The target is a bacterial triosephosphate isomerase, the glycolytic enzyme that interconverts dihydroxyacetone phosphate and glyceraldehyde 3-phosphate.

Target sequence: MNKRMIVAANWKMNKNLNEASEFLEKLDFQLSENDNQSSVIIFPPFIGLEILAGKFNSDNFYLGAQNFHYEESGAFTGEVSIPMLENIGIDYAIIGHSERRILFYENNNLINKKIKSCLASSINPILCIGESMEQRDKDLTEHTLKDQLKSGLEEINVSNLDKIIIAYEPIWAIGTGKTATVDQIYTTHQQIEGILRELFNGKSFDLPILYGGSVNDINAREIGMIDNVSGFLIGGASLKIETFCEILDLCNFNK

Starting design, a minibinder of 65 residues: QPDWSPFELDNAKSMMADFLENAREEYGDDGEMLENIEELQEMLASITTNEDMEELIDLYREYMQ

Predicted starting complex, target first:
């Protein structure tokens, strides 16, 4: 069975242009030296994104934006629009990350608008979903994820569903060294698949579902072997080139 | 200025509790940071409005810089 992984690095608010260039030069060398089958997506800060997009063009390597504004243009001082990102040739955008939901007040309506904006463009959205520990302890995981998926994907044209990536990031696992167990990840990814099937009238789409929650070089192989894990959205472990490349090697299951 | 429904506010409180517990694990050997995090955990328990939640998030940003 061939398994092609999506390995995404969310750098958050880290790395200036010099640091990003150094990391990507080393990554580009590693990708050229190895028979990598995975899609590699790096999400640097906005600063320097255009320069990096013009400089690094390896096969199976992509850049994405950590954020954007859903309006195409206008009196939104400081914001970056989807047409601006399209113009520099990036391929992905993160939407609904828990840090933005909480620290920047992004509610379900805003997330839906951002997804629609991406789907009207060439940029593929990565929709982040995840439950709290309290919600998991009360057996509310599936209910929470269904609300996030239903609201985020509300009124989405079915013809665009194959452009969407889901990232499952349990909030209690982000940035702590804790991670969900294999059984928890498998079961929750099954619940996500079932919710998507229900929302879209039983149509089966192979939407990738990434896992994010303290993925590192110690646990990546075990998590990556889970049948319904399409890849990772990696935070802190993605900041060190050696660790990130080790995770890529561990994800090369079919070569 | 958050525009959460009551359900969204309950979700935000649950998620913020995880953020604070995660921060406690990351910064727990820094006595001043731990005291700040514990203050925020106490505040969170009594929050019932979007405005109070906004105030807590503003303090979180100040403490975590």
């Amino acid at each position: 069975m061939n398994k092609r992984m999506i390995v995404a690095a969310n750098w958050k608010m880290n790395k200036n242009l010099n640091e990003a260039s150094e990391f990507l030069e080393k990554l580009d060398f590693q990708l050229s030296e190895n028979d990598n089958q995975s899609s590699v997506i790096i999400f640097p800060p906005f600063i320097g994104l255009e320069i990096l997009a013009g400089k690094f063009n390896s096969d199976n390597f992509y850049l994405g934006a950590q954020n954007f504004h859903y309006e195409e243009s206008g009196a939104f001082t400081g914001e970056v629009s989807i047409p601006m990102l399209e113009n520099i040739g990036i391929d992905y955008a993160i939407i609904g990350h828990s840090e933005r939901r909480i620290l920047f007040y992004e509610n379900n309506n805003l997330i839906n608008k951002k997804i629609k904006s991406c789907l009207a463009s060439s940029i593929n959205p990565i929709l982040c979903i995840g439950e709290s520990m309290e919600q998991r302890d009360k057996d509310l995981t599936e209910h929470t994820l269904k609300d996030q998926l239903k609201s985020g994907l509300e009124e989405i044209n079915v013809s665009n569903l194959d452009k969407i990536i889901i990232a499952y990031e349990p909030i209690w696992a982000i940035g702590t060294g804790k991670t969900a167990t294999v059984d928890q990840i498998y079961t929750t990814h099954q619940q996500i698949e079932g919710i998507l099937r229900e929302l879209f009238n039983g149509k089966s789409f192979d939407l990738p579902i990434l896992y994010g929650g303290s993925v590192n070089d110690i646990n990546a192989r075990e998590i990556g072997m889970i049948d319904n894990v399409s890849g990772f959205l990696i935070g802190g472990a993605s900041l060190k080139i050696e660790t990130f490349c080790e995770i890529l090697d561990l994800c090369n299951f079919n070569k | 200025q958050p525009d959460w429904s009551p359900f969204e506010l309950d979700n935000a409180k649950s998620m913020m509790a995880d953020f604070l517990e995660n921060a406690r694990e990351e910064y727990g050997d820094d006595g001043e940071m731990l005291e700040n995090i514990e203050e925020l955990q106490e505040m969170l328990a009594s929050i019932t409005t979007n405005e109070d939640m906004e105030e807590l998030i503003d303090l979180y940003r100040e403490y975590m810089q």

The site spans several helices and loops of the target. It includes the stretch from S98 to N108, with nonpolar I102 and L103 and aromatic Y105, the largely polar stretch from E131 to Q135, and the segment from I171 to K178. The binder faces it with its N-terminal loop and helices 1 and 3. All structures and outcomes described here are computed, with each complex assessed at its interface, and none is measured. Each design is made from the best design so far and compared with it.

With M15I, the complex is likely looser than with the starting design. Binder M15, in helix 1, lies against target I102 and I171, whereas the variant cannot be placed on the target with confidence. Isoleucine is also hydrophobic, but it is shorter and branches next to the backbone, so it may lack the reach or shape that this spot requires. M15 stays.

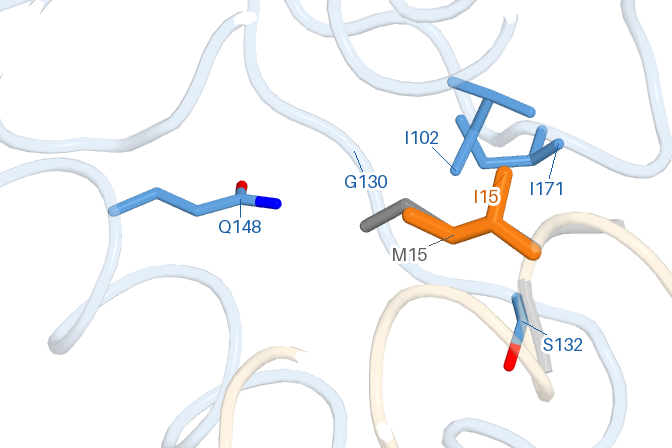
Close-up of M15I near target I102, S132 and I171, with the old side chain in gray, the new one in orange and target residues in blue. Throughout, dashed lines are the polar contacts of just the one model drawn; the text goes by what most predictions agree on, which may be fewer bonds.

On this prediction, F19M/E26D would make binding much weaker. Both positions are in helix 1, where binder F19 rests against target S98, E99, I102, L103 and I171, and binder E26 has no consistent partner. The variant has no reliable docked structure. Exchanging a broad, rigid ring for a flexible chain is the more obvious suspect, although the two replacements are not tested separately. Both are discarded.

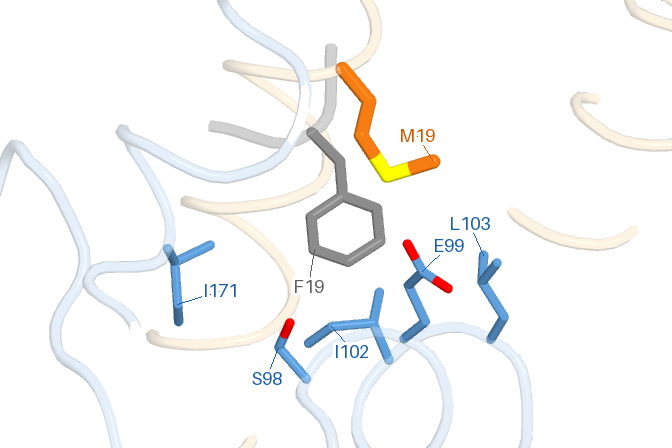
Close-up of F19M with target S98, E99, I102, L103 and I171.

Modelled engagement of the target by the D3Y/D18V variant wanes sharply. Binder D3, in the N-terminal loop, hydrogen-bonds through its backbone to target N107. Binder D18, in helix 1, sits against target S132, I171 and W172 and hydrogen-bonds to the backbone of M133 and W172. Valine has no polar side-chain atoms to make such bonds, which could explain why the binding mode becomes uncertain, but D3Y may contribute as well. Neither replacement is kept.

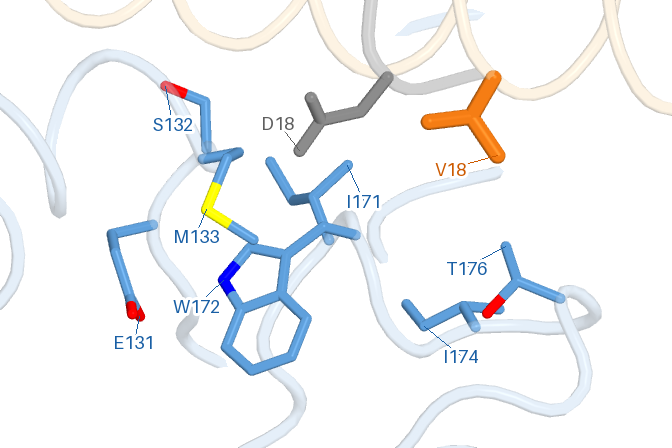
Close-up of D18V with target S132, M133, I171 and W172.

The next design carries P2M and is predicted to be a looser binder than the best design so far. Binder P2 lies against the ring of target Y105, and with methionine the position of the binder is no longer well defined. Proline restricts the backbone and offers a compact surface to aromatic rings, so the N-terminal loop may lose both order and fit. P2 is retained.

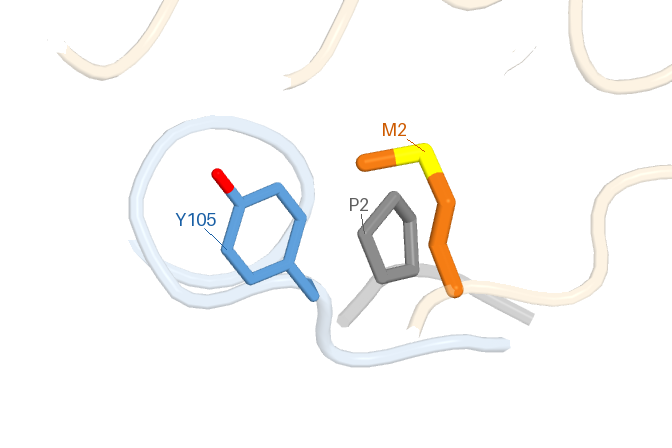
Close-up of P2M with target Y105.

For M16Q/D58A, computed affinity is greatly decreased relative to the best design so far. Binder M16, in helix 1, only grazes target I102, and binder D58, in helix 3, only grazes target Y105. These marginal contacts do not explain why the variant fails to dock convincingly. A polar glutamine might disturb the packing between the binder's own helices, but the effect cannot be assigned to either replacement. The pair is dropped.

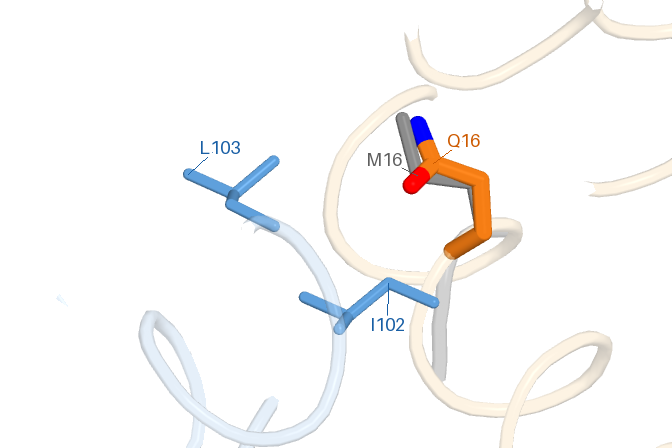
Close-up of M16Q with target I102 and L103.

M15F has essentially no predicted effect on binding. Phenylalanine preserves the contacts that binder M15 makes with target I102 and I171, and it also reaches S132. Taken with M15I, this suggests that the position accepts a long or aromatic hydrophobic side chain more readily than a shorter, β-branched one. The added contact brings no clear advantage, and methionine remains.

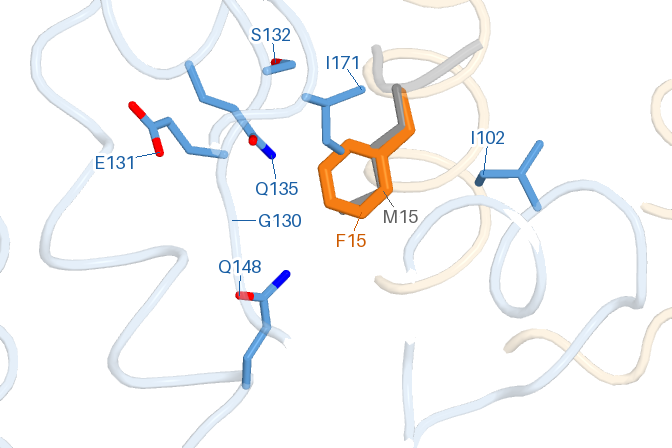
Close-up of M15F with target I102, S132 and I171.

With F7W/F19G, the complex is likely looser than with the best design so far. Binder F7, in helix 1, makes only glancing contact with target H143 and D147. Glycine at binder position 19 removes the entire side chain that covers the surface around target I102, L103 and I171, and it also tends to destabilize helices. No dependable arrangement of the two chains emerges. This is consistent with a need for F19, although once again a second replacement prevents a firm attribution. Neither is carried forward.

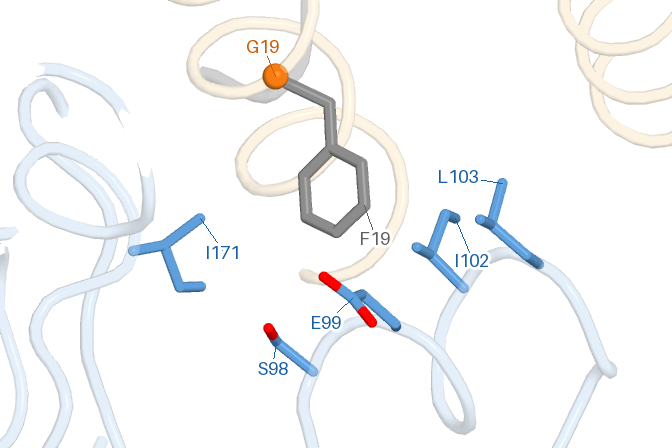
Close-up of F19G with target S98, E99, I102, L103 and I171.

By the prediction, D18T would weaken binding considerably. This design changes binder D18 alone, and that is enough to leave the docking uncertain. A carboxylate is well suited to accepting hydrogen bonds from backbone amides, here probably those of target M133 and W172, and the uncharged hydroxyl of threonine appears to be a poor substitute. Threonine and valine are also both β-branched, so shape may matter along with charge. D18 stays.

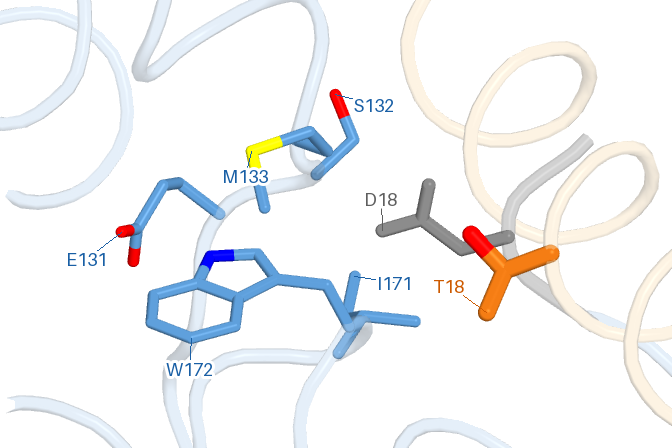
Close-up of D18T with target S132, M133, I171 and W172.

Predicted engagement of the target by the A12F variant falls steeply. Binder A12, in helix 1, just brushes target I102, and the variant cannot be positioned reliably. The light contact of a methyl group does not mean that there is space for a ring, and phenylalanine plausibly crowds I102 or the neighboring binder side chains. The replacement is discarded.

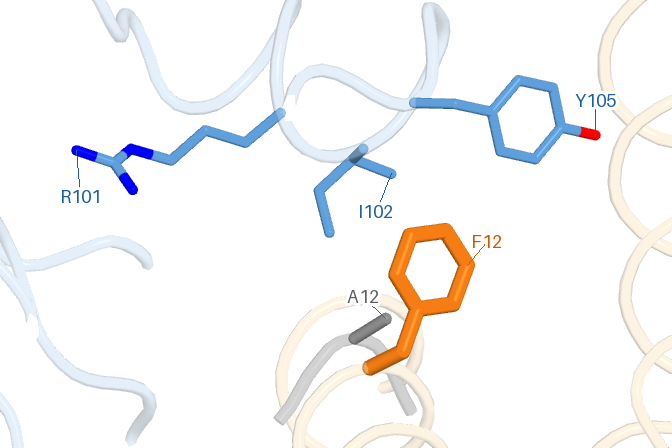
Close-up of A12F with target R101, I102 and Y105.

The design bearing R61K is expected to be a tighter binder than the best design so far. Binder R61, in helix 3, hydrogen-bonds to the backbone of target L103. Lysine preserves that bond and also settles against L103 itself. Its slimmer end may let the aliphatic part of the chain approach the leucine while the amine still reaches the backbone carbonyl. R61K is carried forward, and this becomes the best design so far.

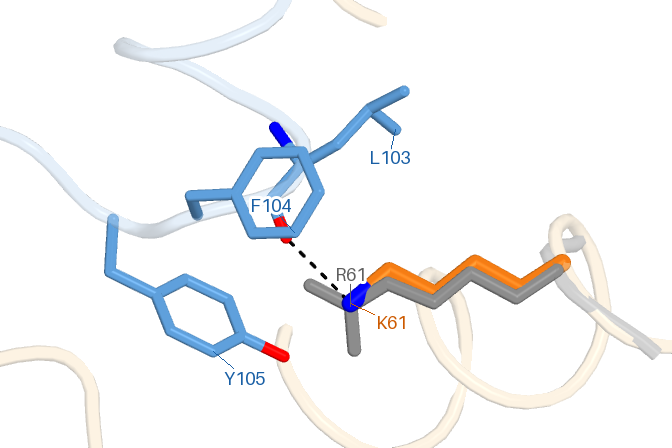
Close-up of R61K with target L103, F104 and Y105.

With D58E added, computed affinity increases relative to the R61K design. Aspartate at this helix 3 position of the binder scarcely reaches target Y105, whereas glutamate forms a hydrogen bond with it. The charge is unchanged, so the benefit probably comes from the extra methylene, which can bring the carboxylate within range of the tyrosine. The best design so far now carries D58E/R61K.

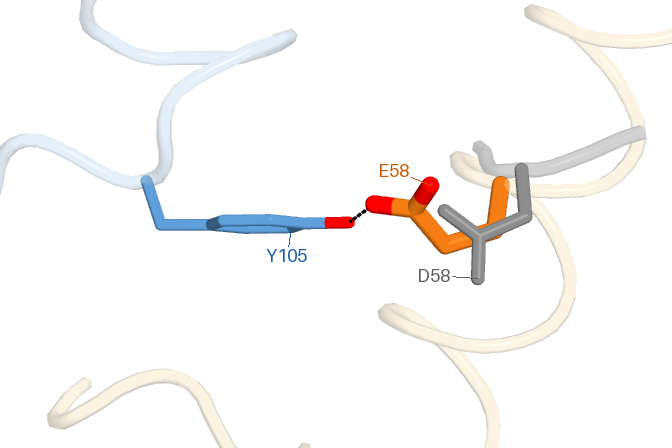
Close-up of D58E with target Y105.

K61F is predicted to be unfavorable for binding. Phenylalanine lies against target L103 and F104, and elsewhere binder M16 comes into contact with target I102. However, the ring cannot make the hydrogen bond from binder K61 to the L103 backbone, and the bond between binder E58 and target Y105 also disappears. The added nonpolar contact apparently does not compensate for these polar interactions. K61 is retained.

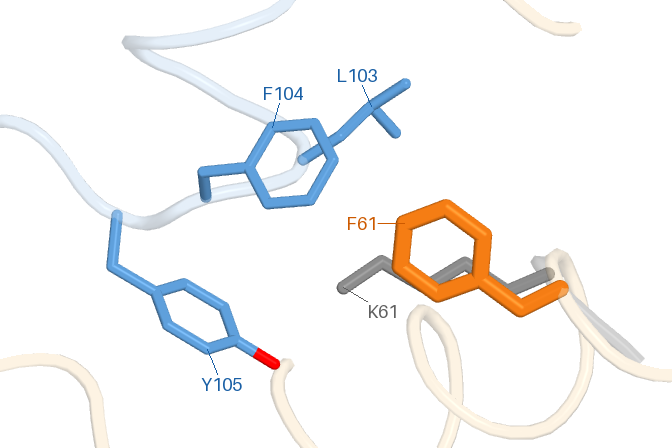
Close-up of K61F with target L103, F104 and Y105.

With I57Y, the complex is likely far looser than with the best design so far. Binder I57, in helix 3, nestles against target I102, L103 and Y105, whereas the tyrosine variant has no trustworthy placement. A larger, rigid ring with a polar tip is probably hard to accommodate among these side chains. I57 stays.

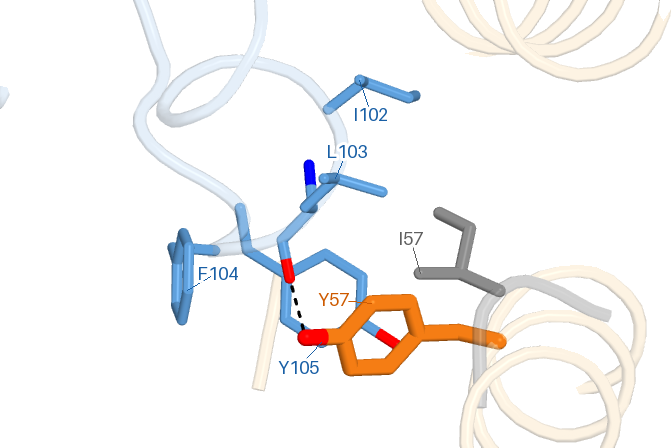
Close-up of I57Y with target I102, L103 and Y105.

On this prediction, F7E/A12N would make binding stronger. In the best design so far, binder F7 rests against target H143 and D147. Glutamate gives up that contact and puts a negative charge near D147, which would ordinarily be a liability. Meanwhile, asparagine at binder position 12 makes fuller contact with target I102 than alanine does. Together with A12F, this suggests room for a modest increase in size but not for a phenyl ring. The contacts point toward A12N, yet neither replacement is tested alone, so the gain belongs to the pair. Both are carried forward.

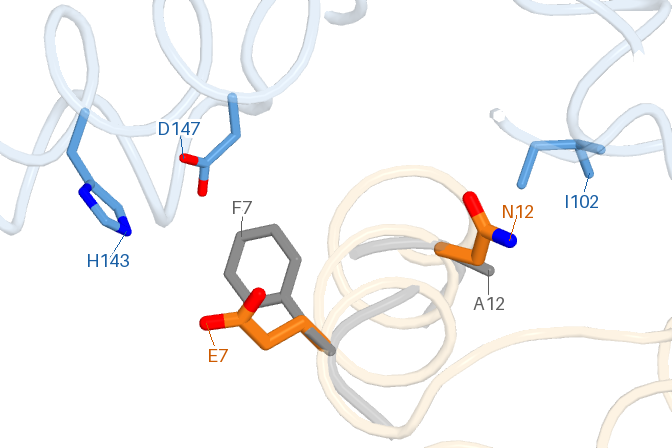
Close-up of F7E/A12N with target I102, H143 and D147.

Computed engagement of the target by the D10E/M53F variant diminishes greatly. Binder position 10, in helix 1, has no steady partner with either acidic side chain. In helix 3, phenylalanine at position 53 reaches target I102, where methionine has no lasting contact. Binder N22 gains a hydrogen bond to the backbone of target I174, while binder E58 loses its bond to target Y105. The ring may shift helix 3, but the contacts do not fully account for so large a decline, and the two replacements are not separated. Both are dropped.

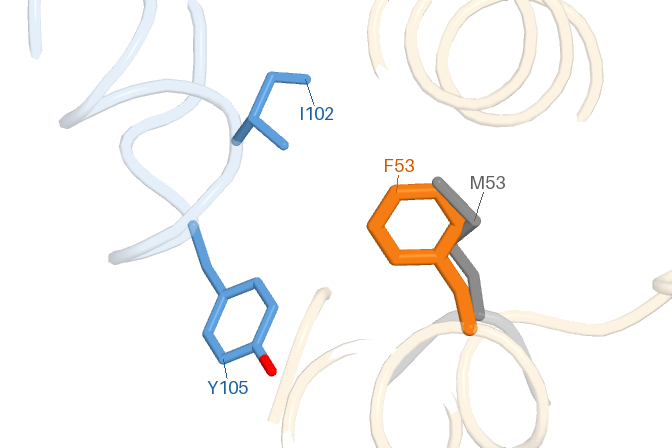
Close-up of M53F with target I102 and Y105.

The design carrying W4Y is predicted to be a much looser binder than the best design so far. Binder W4, in the N-terminal loop, now lies against both target Y105 and N107, and tyrosine keeps only the contact with N107. The larger indole seems necessary to span the two, so aromatic character alone is probably not enough. W4 is retained.

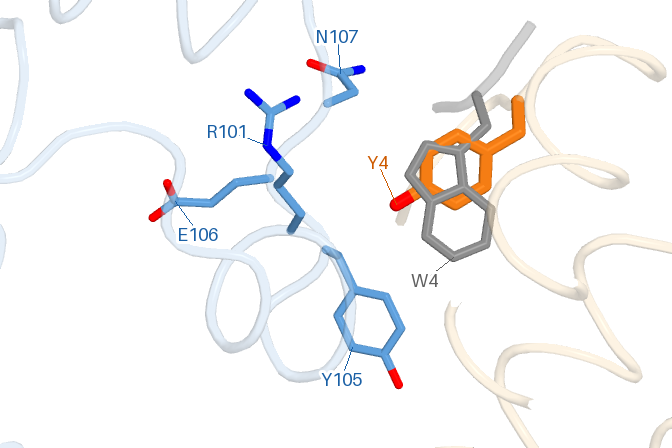
Close-up of W4Y with target Y105 and N107.

The best design overall carries F7E/A12N/D58E/R61K. Its interface is modelled with confidence, and it is predicted to bind far better than the starting design.

Final sequence: QPDWSPEELDNNKSMMADFLENAREEYGDDGEMLENIEELQEMLASITTNEDMEELIELYKEYMQ

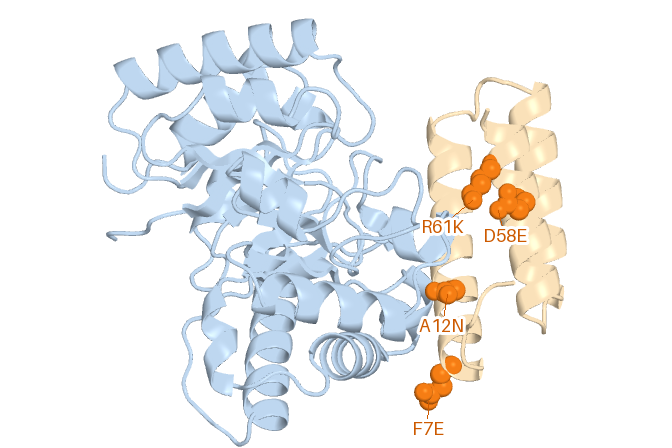
The whole final complex, with the target in pale blue, the binder in pale orange and the side chains that differ from the start as orange spheres.

For this target, the predictions favor a closely fitted hydrophobic cover over I102, L103 and I171. The binder supplies it with methionine or phenylalanine at position 15, isoleucine at 57 and probably phenylalanine at 19, with Y60 also against L103. Target Y105 is best served by binder P2 and W4 in the N-terminal loop, alongside E54 and I57 in helix 3.

Around this center, the predictions favor polar side chains of suitable length: binder D18 for the backbone of target M133 and W172, binder E58 for target Y105, and binder K61 for the backbone and side chain of target L103. Binder E7 and N12 are favored as a pair. The final model also keeps hydrogen bonds from binder E8, N11, S14 and N22 to target N108, Q135, E134 and I171, respectively, and a salt bridge from binder E25 to target K178, although none of these binder positions is varied.

The predictions argue against β-branched side chains at binder positions 15 and 18, a smaller ring at 4, loss of proline at 2, and aromatic rings at 12, 57 and 61, and possibly 53. Extra nonpolar contact is not favored where it comes at the cost of the hydrogen bonds to target L103 and Y105.